# Substitutions in a nanobody against acylphosphatase

A methionine on a strand of bacterial acylphosphatase lies at the heart of this site, offering a nanobody both a greasy side chain and a backbone to hydrogen-bond with.

Target sequence: MSEIRKRIVFYGRVQGVGFRYTAKYLAQSLQLTGWVKNEWDGTVTMEIQGREPMINKLLVGLNQGHFITIEGMDTEEIPLEKESSFTVR

Starting nanobody: QLQLVESGGGLVQAGGSLRLSCTASGFTDLMGWFRQGPGKEREFVASIYSEGGITNYADSVKGRFTISRDNAKNTLYLQMNSLKSEDTAVYYCAASEKPRYGRASDEELYDYWGKGTRVTVSS

Computed backbone of the complex, before any changes:
């Protein structure tokens, strides 16, 4: 199965609720690469790369976060990058 | 043009259940249900994204309604339990096939709308 890369903007109760560190934990356990960043407007942007079923498992895990409420999600498929880790920015 | 076809509406007694379906003619990213009761403006009921199990519900239906989808069949479902007279409405399926900036509860995110299916809850 080939890898894909997505850029996702998350809206809702997504800052100050452990979102970025939950994303990092899930990405490491699912062998996904990329990054996650809080935006000035209260949204969170993530780029996530790996096998699509694992990306879906990461999204399921984020949605299960105790204090996280995802009210909207804007997703775009983007070109692959050479990466070895997932970082919080 | 994406087409949406609802089914499953009907007459049901208060406390009862109904399951609505909506079949899309192609891929959708965001799908949702809206409803318009007698003399009321159309309101958000529930939404679901194509991935992640990410759903949103209006407070008035939380715990009673469950939205789900089958991506292989391009089909959206709404399981409505513990129905009340206040749930009487025409229920509309709505969809966006492209990623959208904003909240899933906002009607403006949805480009395509079904004709609606009527649900009547009798006491």

Numbering is sequential along each chain and follows no antibody scheme. All structures and binding effects are computed, so they may be mistaken. Each mutant is made from, and compared with, the template, the best design so far. Substituted residues always belong to the binder.

## D29Y/R103Y

Problem: Asp29 in CDR1, the first binding loop, has no steady contact, while Arg103 in CDR3 forms a salt bridge with target Glu71. What's the verdict on two tyrosines?

Solution: Favorable: stronger predicted binding, so this becomes the template. Tyr29 hydrogen-bonds to target Thr75 and the Met73 backbone, and Tyr103 rests against target Tyr11 and Glu71. The rings may more than repay the lost salt bridge, though neither can be credited alone.

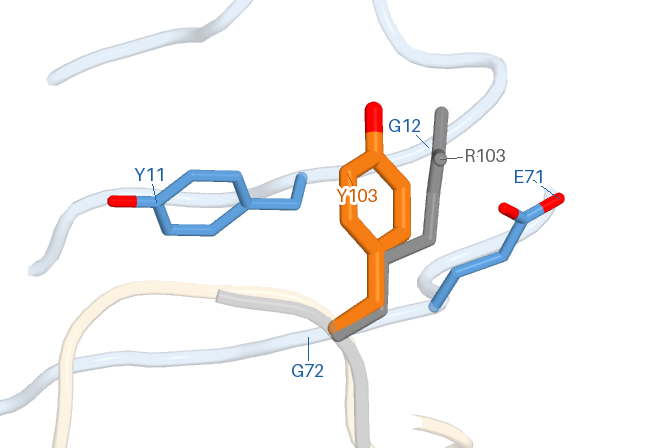
R103Y, with the old side chain gray, the new one orange, and target Tyr11, Gly12, Glu71 and Gly72 blue. In every panel, a dashed line is a polar contact in that particular model; only those that persist from model to model count as bonds in the text.

## E51T/Y101F

Problem: Glu51 in CDR2 pairs with target Lys6 and touches Leu59, but lies near the target's like-charged Glu52. Tyr101 in CDR3 contacts target Val9, Tyr11 and Asp74. Is E51T/Y101F a gain, loss, or wash?

Solution: A predicted wash, and the template stays. Thr51 only grazes the target, while Phe101 still meets target Tyr11 and Asp74. Relief from repulsion may offset the lost salt bridge.

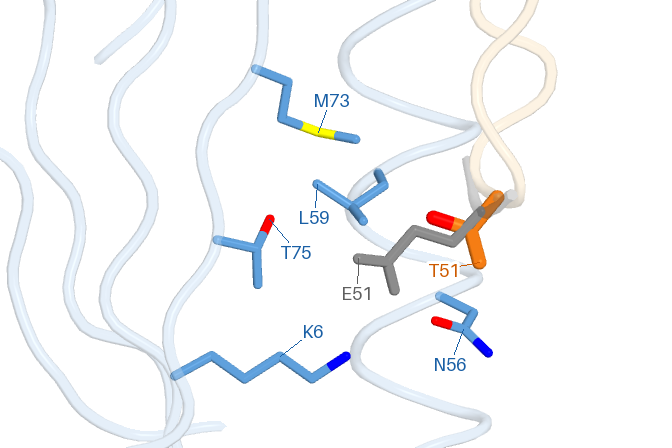
E51T with target Lys6, Asn56, Leu59 and Met73.

## N56R/Y103K

Problem: Binder Asn56 hydrogen-bonds to the target's Ile70 backbone, and Tyr103 lies against target Tyr11 and Glu71. Do two positive side chains enhance binding?

Solution: No, predicted binding is greatly diminished. No reliable pose emerges, suggesting that positive charge near target Glu71 cannot replace the existing fit.

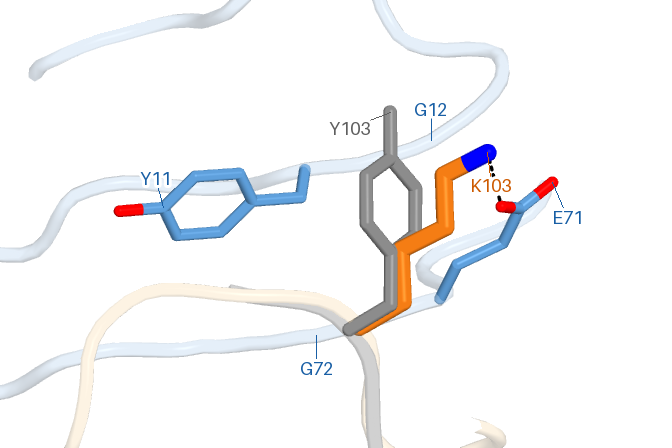
Y103K with target Tyr11 and Glu71.

## G53L

Problem: The backbone of Gly53 in CDR2 hydrogen-bonds to target Asn63. What's leucine likely to do?

Solution: It is expected to diminish binding sharply. Leu53 reaches target Val60, but the bonds to target Asn63, Asn56 and Lys6 disappear. Its bulk probably shifts the loop on the target's helix.

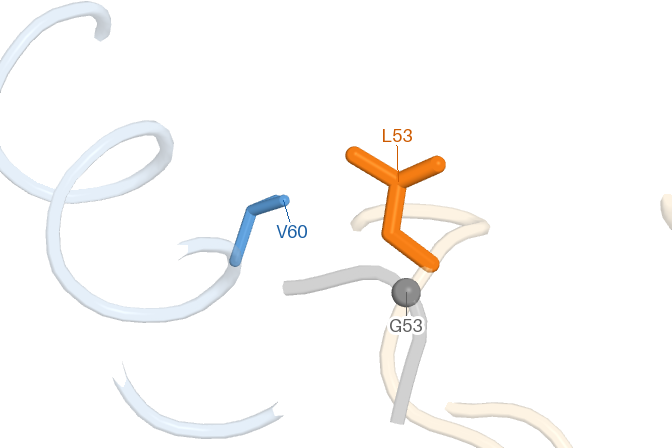
G53L with target Val60.

## G52D/Y101H

Problem: Gly52 bonds through its backbone to target Asn56, and Tyr101 touches target Val9, Tyr11 and Asp74. What's the verdict on G52D/Y101H?

Solution: Unfavorable: much weaker predicted binding. Asp52 meets target Leu59 and His101 hydrogen-bonds to target Tyr11, but both backbone bonds to the helix are lost. A charge beside leucine, in a turn that may need glycine, is a plausible cause.

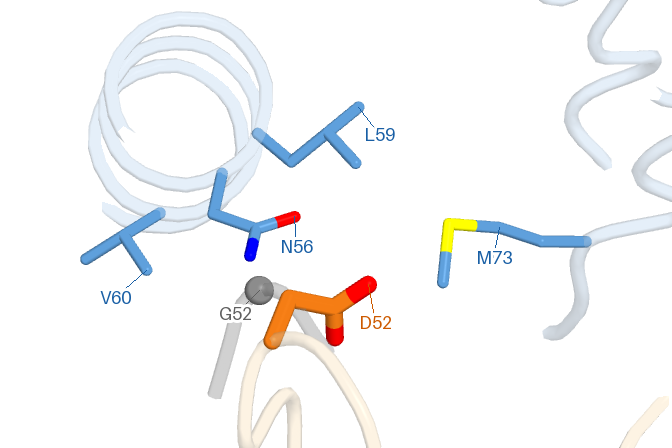
G52D with target Asn56, Leu59, Val60 and Met73.

## T55W/Y103E

Problem: Thr55 in CDR2 brushes target Ile70, and Tyr103 contacts target Tyr11 and Glu71. Quick check on T55W/Y103E: gain, loss, or wash?

Solution: A large predicted loss, with no dependable pose. Glu103 might repel target Glu71, or the tryptophan might not fit.

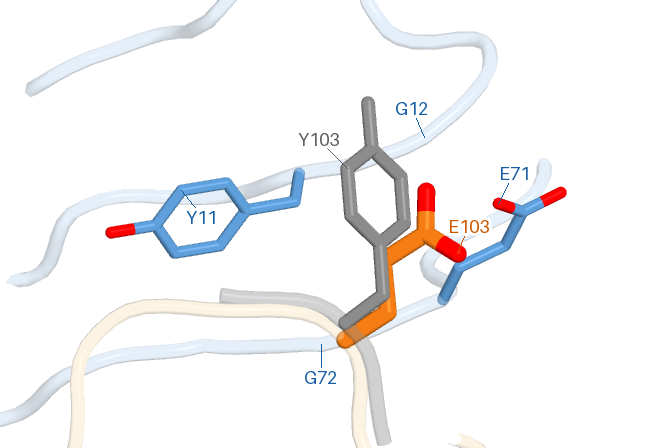
Y103E with target Tyr11 and Glu71.

## E51D/G53R/A104H

Problem: Glu51 pairs with target Lys6, Gly53 bonds to target Asn63, and Ala104 bonds backbone to backbone with target Glu71. Does E51D/G53R/A104H enhance binding?

Solution: No, computed binding falls steeply, and the mutant cannot be placed with confidence. Bulk at position 53 is again a suspect, though the other substitutions may contribute.

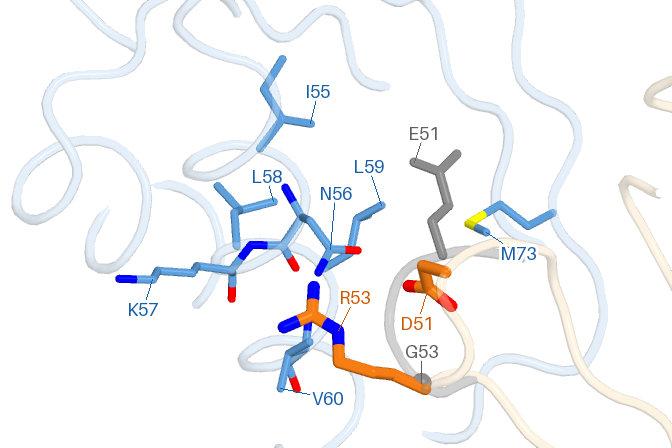
E51D/G53R laid onto the template's pose, with target Asn56, Leu59, Val60 and Met73.

## Y29V/N56H/G102K

Problem: Tyr29 bonds to target Met73 and Thr75, binder Asn56 bonds to target Ile70, and Gly102 skims target Tyr11, Gly72 and Met73. What's Y29V/N56H/G102K likely to do?

Solution: It is predicted to weaken binding greatly. Val29 has no lasting contact, His56 touches target Glu71 without the Ile70 bond, and Lys102 adds little. Both backbone bonds to the helix also go, so lost hydrogen bonding probably matters.

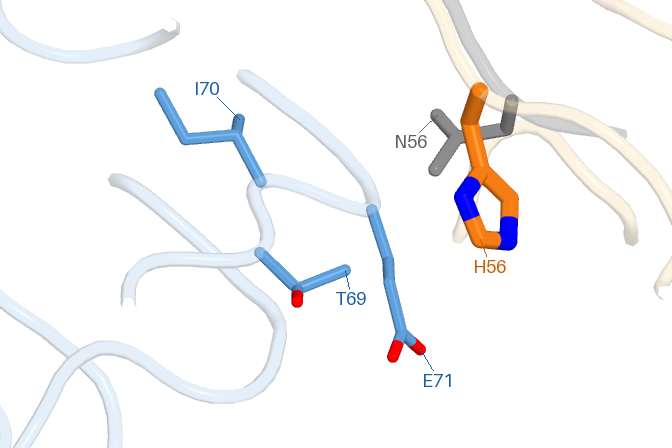
N56H with target Thr69, Ile70 and Glu71.

## I54V

Problem: Ile54 in CDR2 nestles among target Asn63, Ile70 and Met73. What's the verdict on valine?

Solution: Unfavorable: weaker modelled binding. Val54 keeps target Ile70 and Met73, but both it and binder Gly53 lose target Asn63. Isoleucine's extra carbon seems to fill the space between helix and strand.

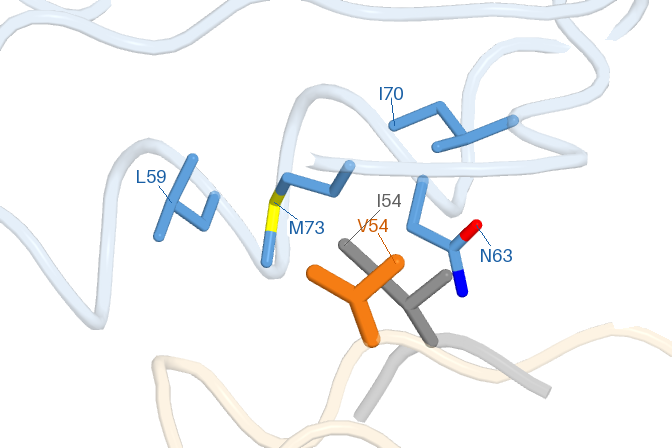
I54V with target Leu59, Asn63, Ile70 and Met73.

## G52Y/N56H/G102H

Problem: Gly52 bonds to target Asn56, binder Asn56 bonds to target Ile70, and Gly102 makes only glancing contact. Is G52Y/N56H/G102H a gain, loss, or wash?

Solution: A predicted loss. Tyr52 hydrogen-bonds to target Lys6 and Thr75, and the His102 backbone to target Asp74. These additions apparently fail to repay the bonds lost to target Asn56, Asn63 and Ile70.

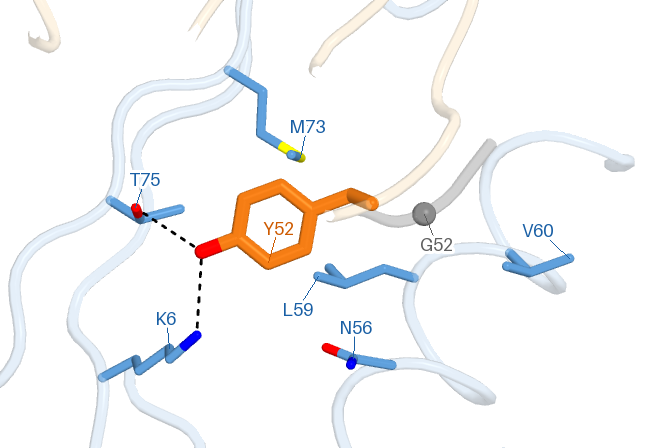
G52Y with target Lys6, Leu59, Met73 and Thr75.

## Y29F/I54V/Y103V

Problem: Tyr29 bonds to target Met73 and Thr75, Ile54 touches target Asn63, Ile70 and Met73, and Tyr103 meets target Tyr11 and Glu71. Does trimming all three enhance binding?

Solution: No, predicted binding is much diminished, leaving no trustworthy pose. I54V is unfavorable alone, and removing a hydroxyl and a ring may compound it.

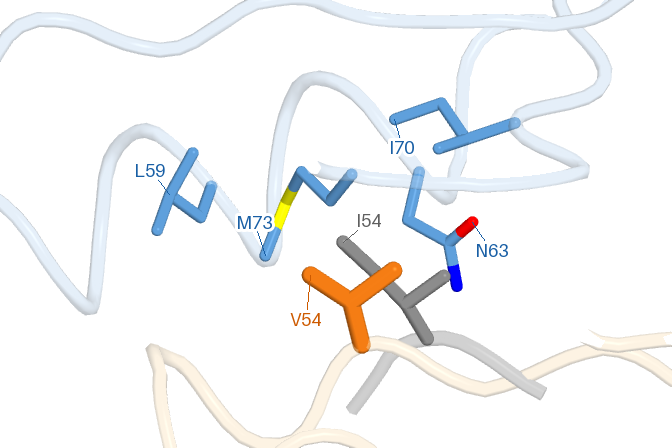
I54V with target Asn63, Ile70 and Met73.

## Y29M/I54E

Problem: Tyr29 bonds to the target's Met73 backbone, while Ile54 lies against that methionine and target Ile70. What's Y29M/I54E likely to do?

Solution: It is expected to diminish binding. The nanobody adopts a different pose, with Met29 on target Tyr21 and Glu54 paired with target Arg20. The original greasy patch probably rejects a charge.

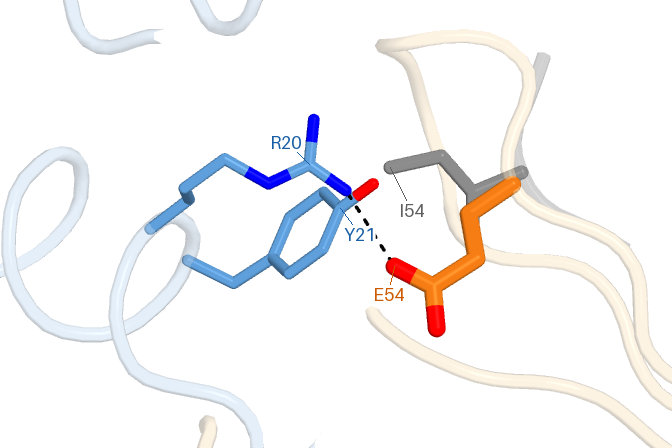
I54E with target Arg20 and Tyr21, the template laid onto the mutant's pose.

## I54K/Y101V/A104R

Problem: Ile54 sits on target Ile70 and Met73, Tyr101 touches target Val9, Tyr11 and Asp74, and Ala104 bonds to the target's Glu71 backbone. What's the verdict on I54K/Y101V/A104R?

Solution: Unfavorable: far weaker predicted binding. Charge at position 54 may again be responsible, but without a credible pose the cause stays open.

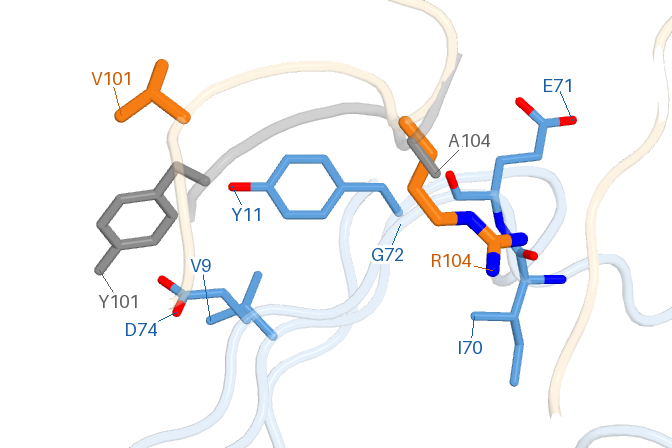
Y101V/A104R laid onto the template's pose, with target Val9, Tyr11, Glu71 and Asp74.

## R100K

Problem: Arg100 in CDR3 only grazes target Met73 and Asp74. Is lysine a gain, loss, or wash?

Solution: A predicted gain, and this becomes the template. Lys100 touches the same residues just as lightly, and binder Tyr101 loses target Asp74. The contacts do not explain the improvement.

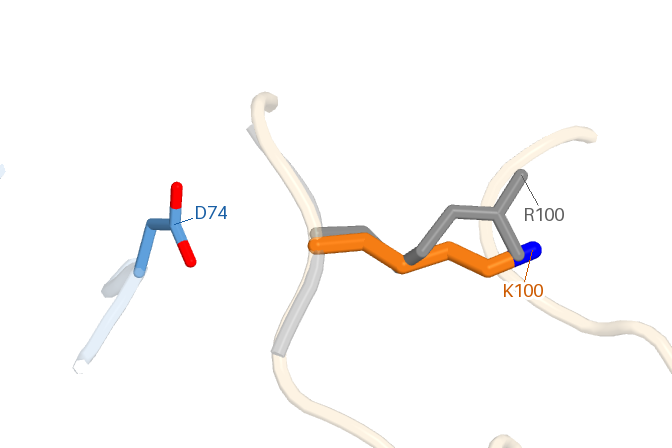
R100K with target Asp74.

## Y29I/G53A/Y101H

Problem: Tyr29 now only brushes target Met73 and Thr75, Gly53 bonds to target Asn63, and Tyr101 rests on target Tyr11. Does Y29I/G53A/Y101H enhance binding?

Solution: No, predicted binding is essentially unaltered, so the template stays. Ile29 has no steady contact, Ala53 loses the hydrogen bond, and His101 gains one to target Asp74. Alanine may be small enough to tolerate, or the changes may cancel.

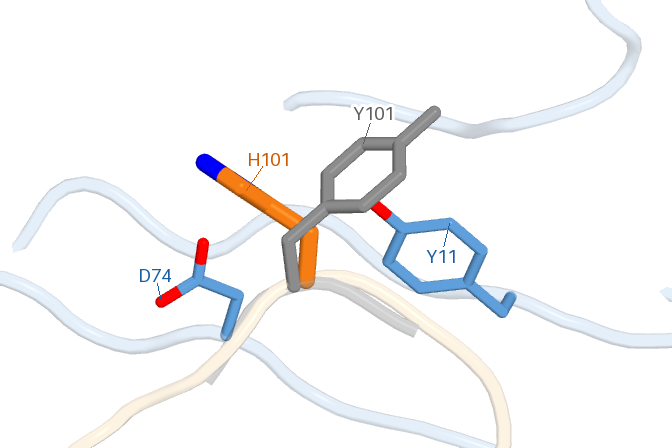
Y101H with target Tyr11 and Asp74.

## E97R/K98R/Y101R

Problem: In CDR3, Glu97 and Lys98 make no lasting contact, and Tyr101 touches target Tyr11. What are three arginines likely to do?

Solution: They are predicted to enhance binding greatly, and are carried forward. Arg101 lies against target Asp74, while Arg97 and Arg98 find no steady partner. The backbones of binder Lys100 and Gly102 gain bonds to target Asp74 and Tyr11, respectively. A more positive loop plausibly suits this acidic strand, though no substitution is tested alone.

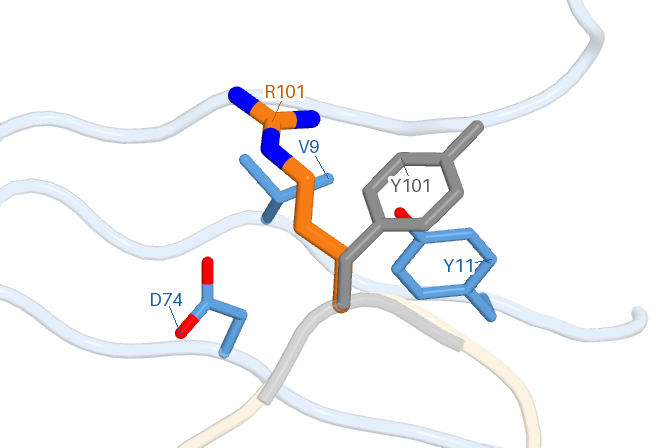
Y101R with target Val9, Tyr11 and Asp74.

## What this target wants

The best design carries D29Y/E97R/K98R/R100K/Y101R/R103Y. It is predicted to bind far better than the start, with a confidently modelled interface.

Final nanobody: QLQLVESGGGLVQAGGSLRLSCTASGFTYLMGWFRQGPGKEREFVASIYSEGGITNYADSVKGRFTISRDNAKNTLYLQMNSLKSEDTAVYYCAASRRPKRGYASDEELYDYWGKGTRVTVSS

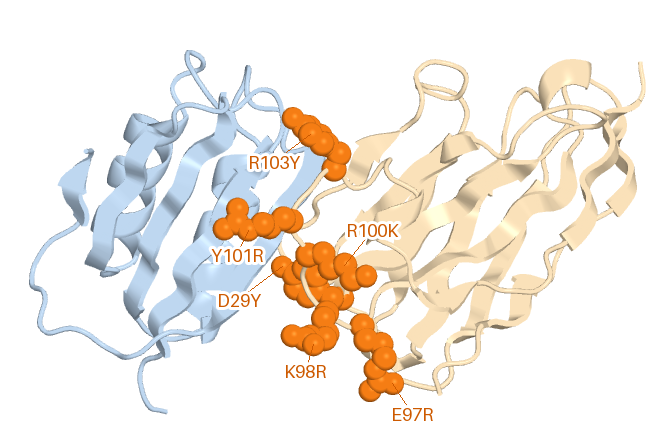
The final complex, with the target pale blue, the binder pale orange, and side chains that differ from the start as orange spheres.

In CDR2, the predictions favor a close fit. Glycines at 52 and 53 bring the backbone to the target's helix, and isoleucine at 54 covers target Ile70 and Met73. Binder Tyr49 and Asn56 hydrogen-bond to the target's backbone at Met73 and Ile70. Position 51 appears more forgiving.

In CDR3, they favor a positive loop near target Asp74, with lysine at 100 and arginines at 97, 98 and 101 as a group. Binder Pro99 rests on target Asp74 and Thr75, and positions 100, 102 and 104 supply backbone hydrogen bonds. Tyrosine at 103, favored together with Tyr29, covers target Tyr11 and Glu71.

The predictions argue against bulk at 53 and a shorter side chain at 54. On the less direct evidence of combined substitutions, they also discourage charge at 54 and replacing binder Gly52, Asn56 or Tyr103.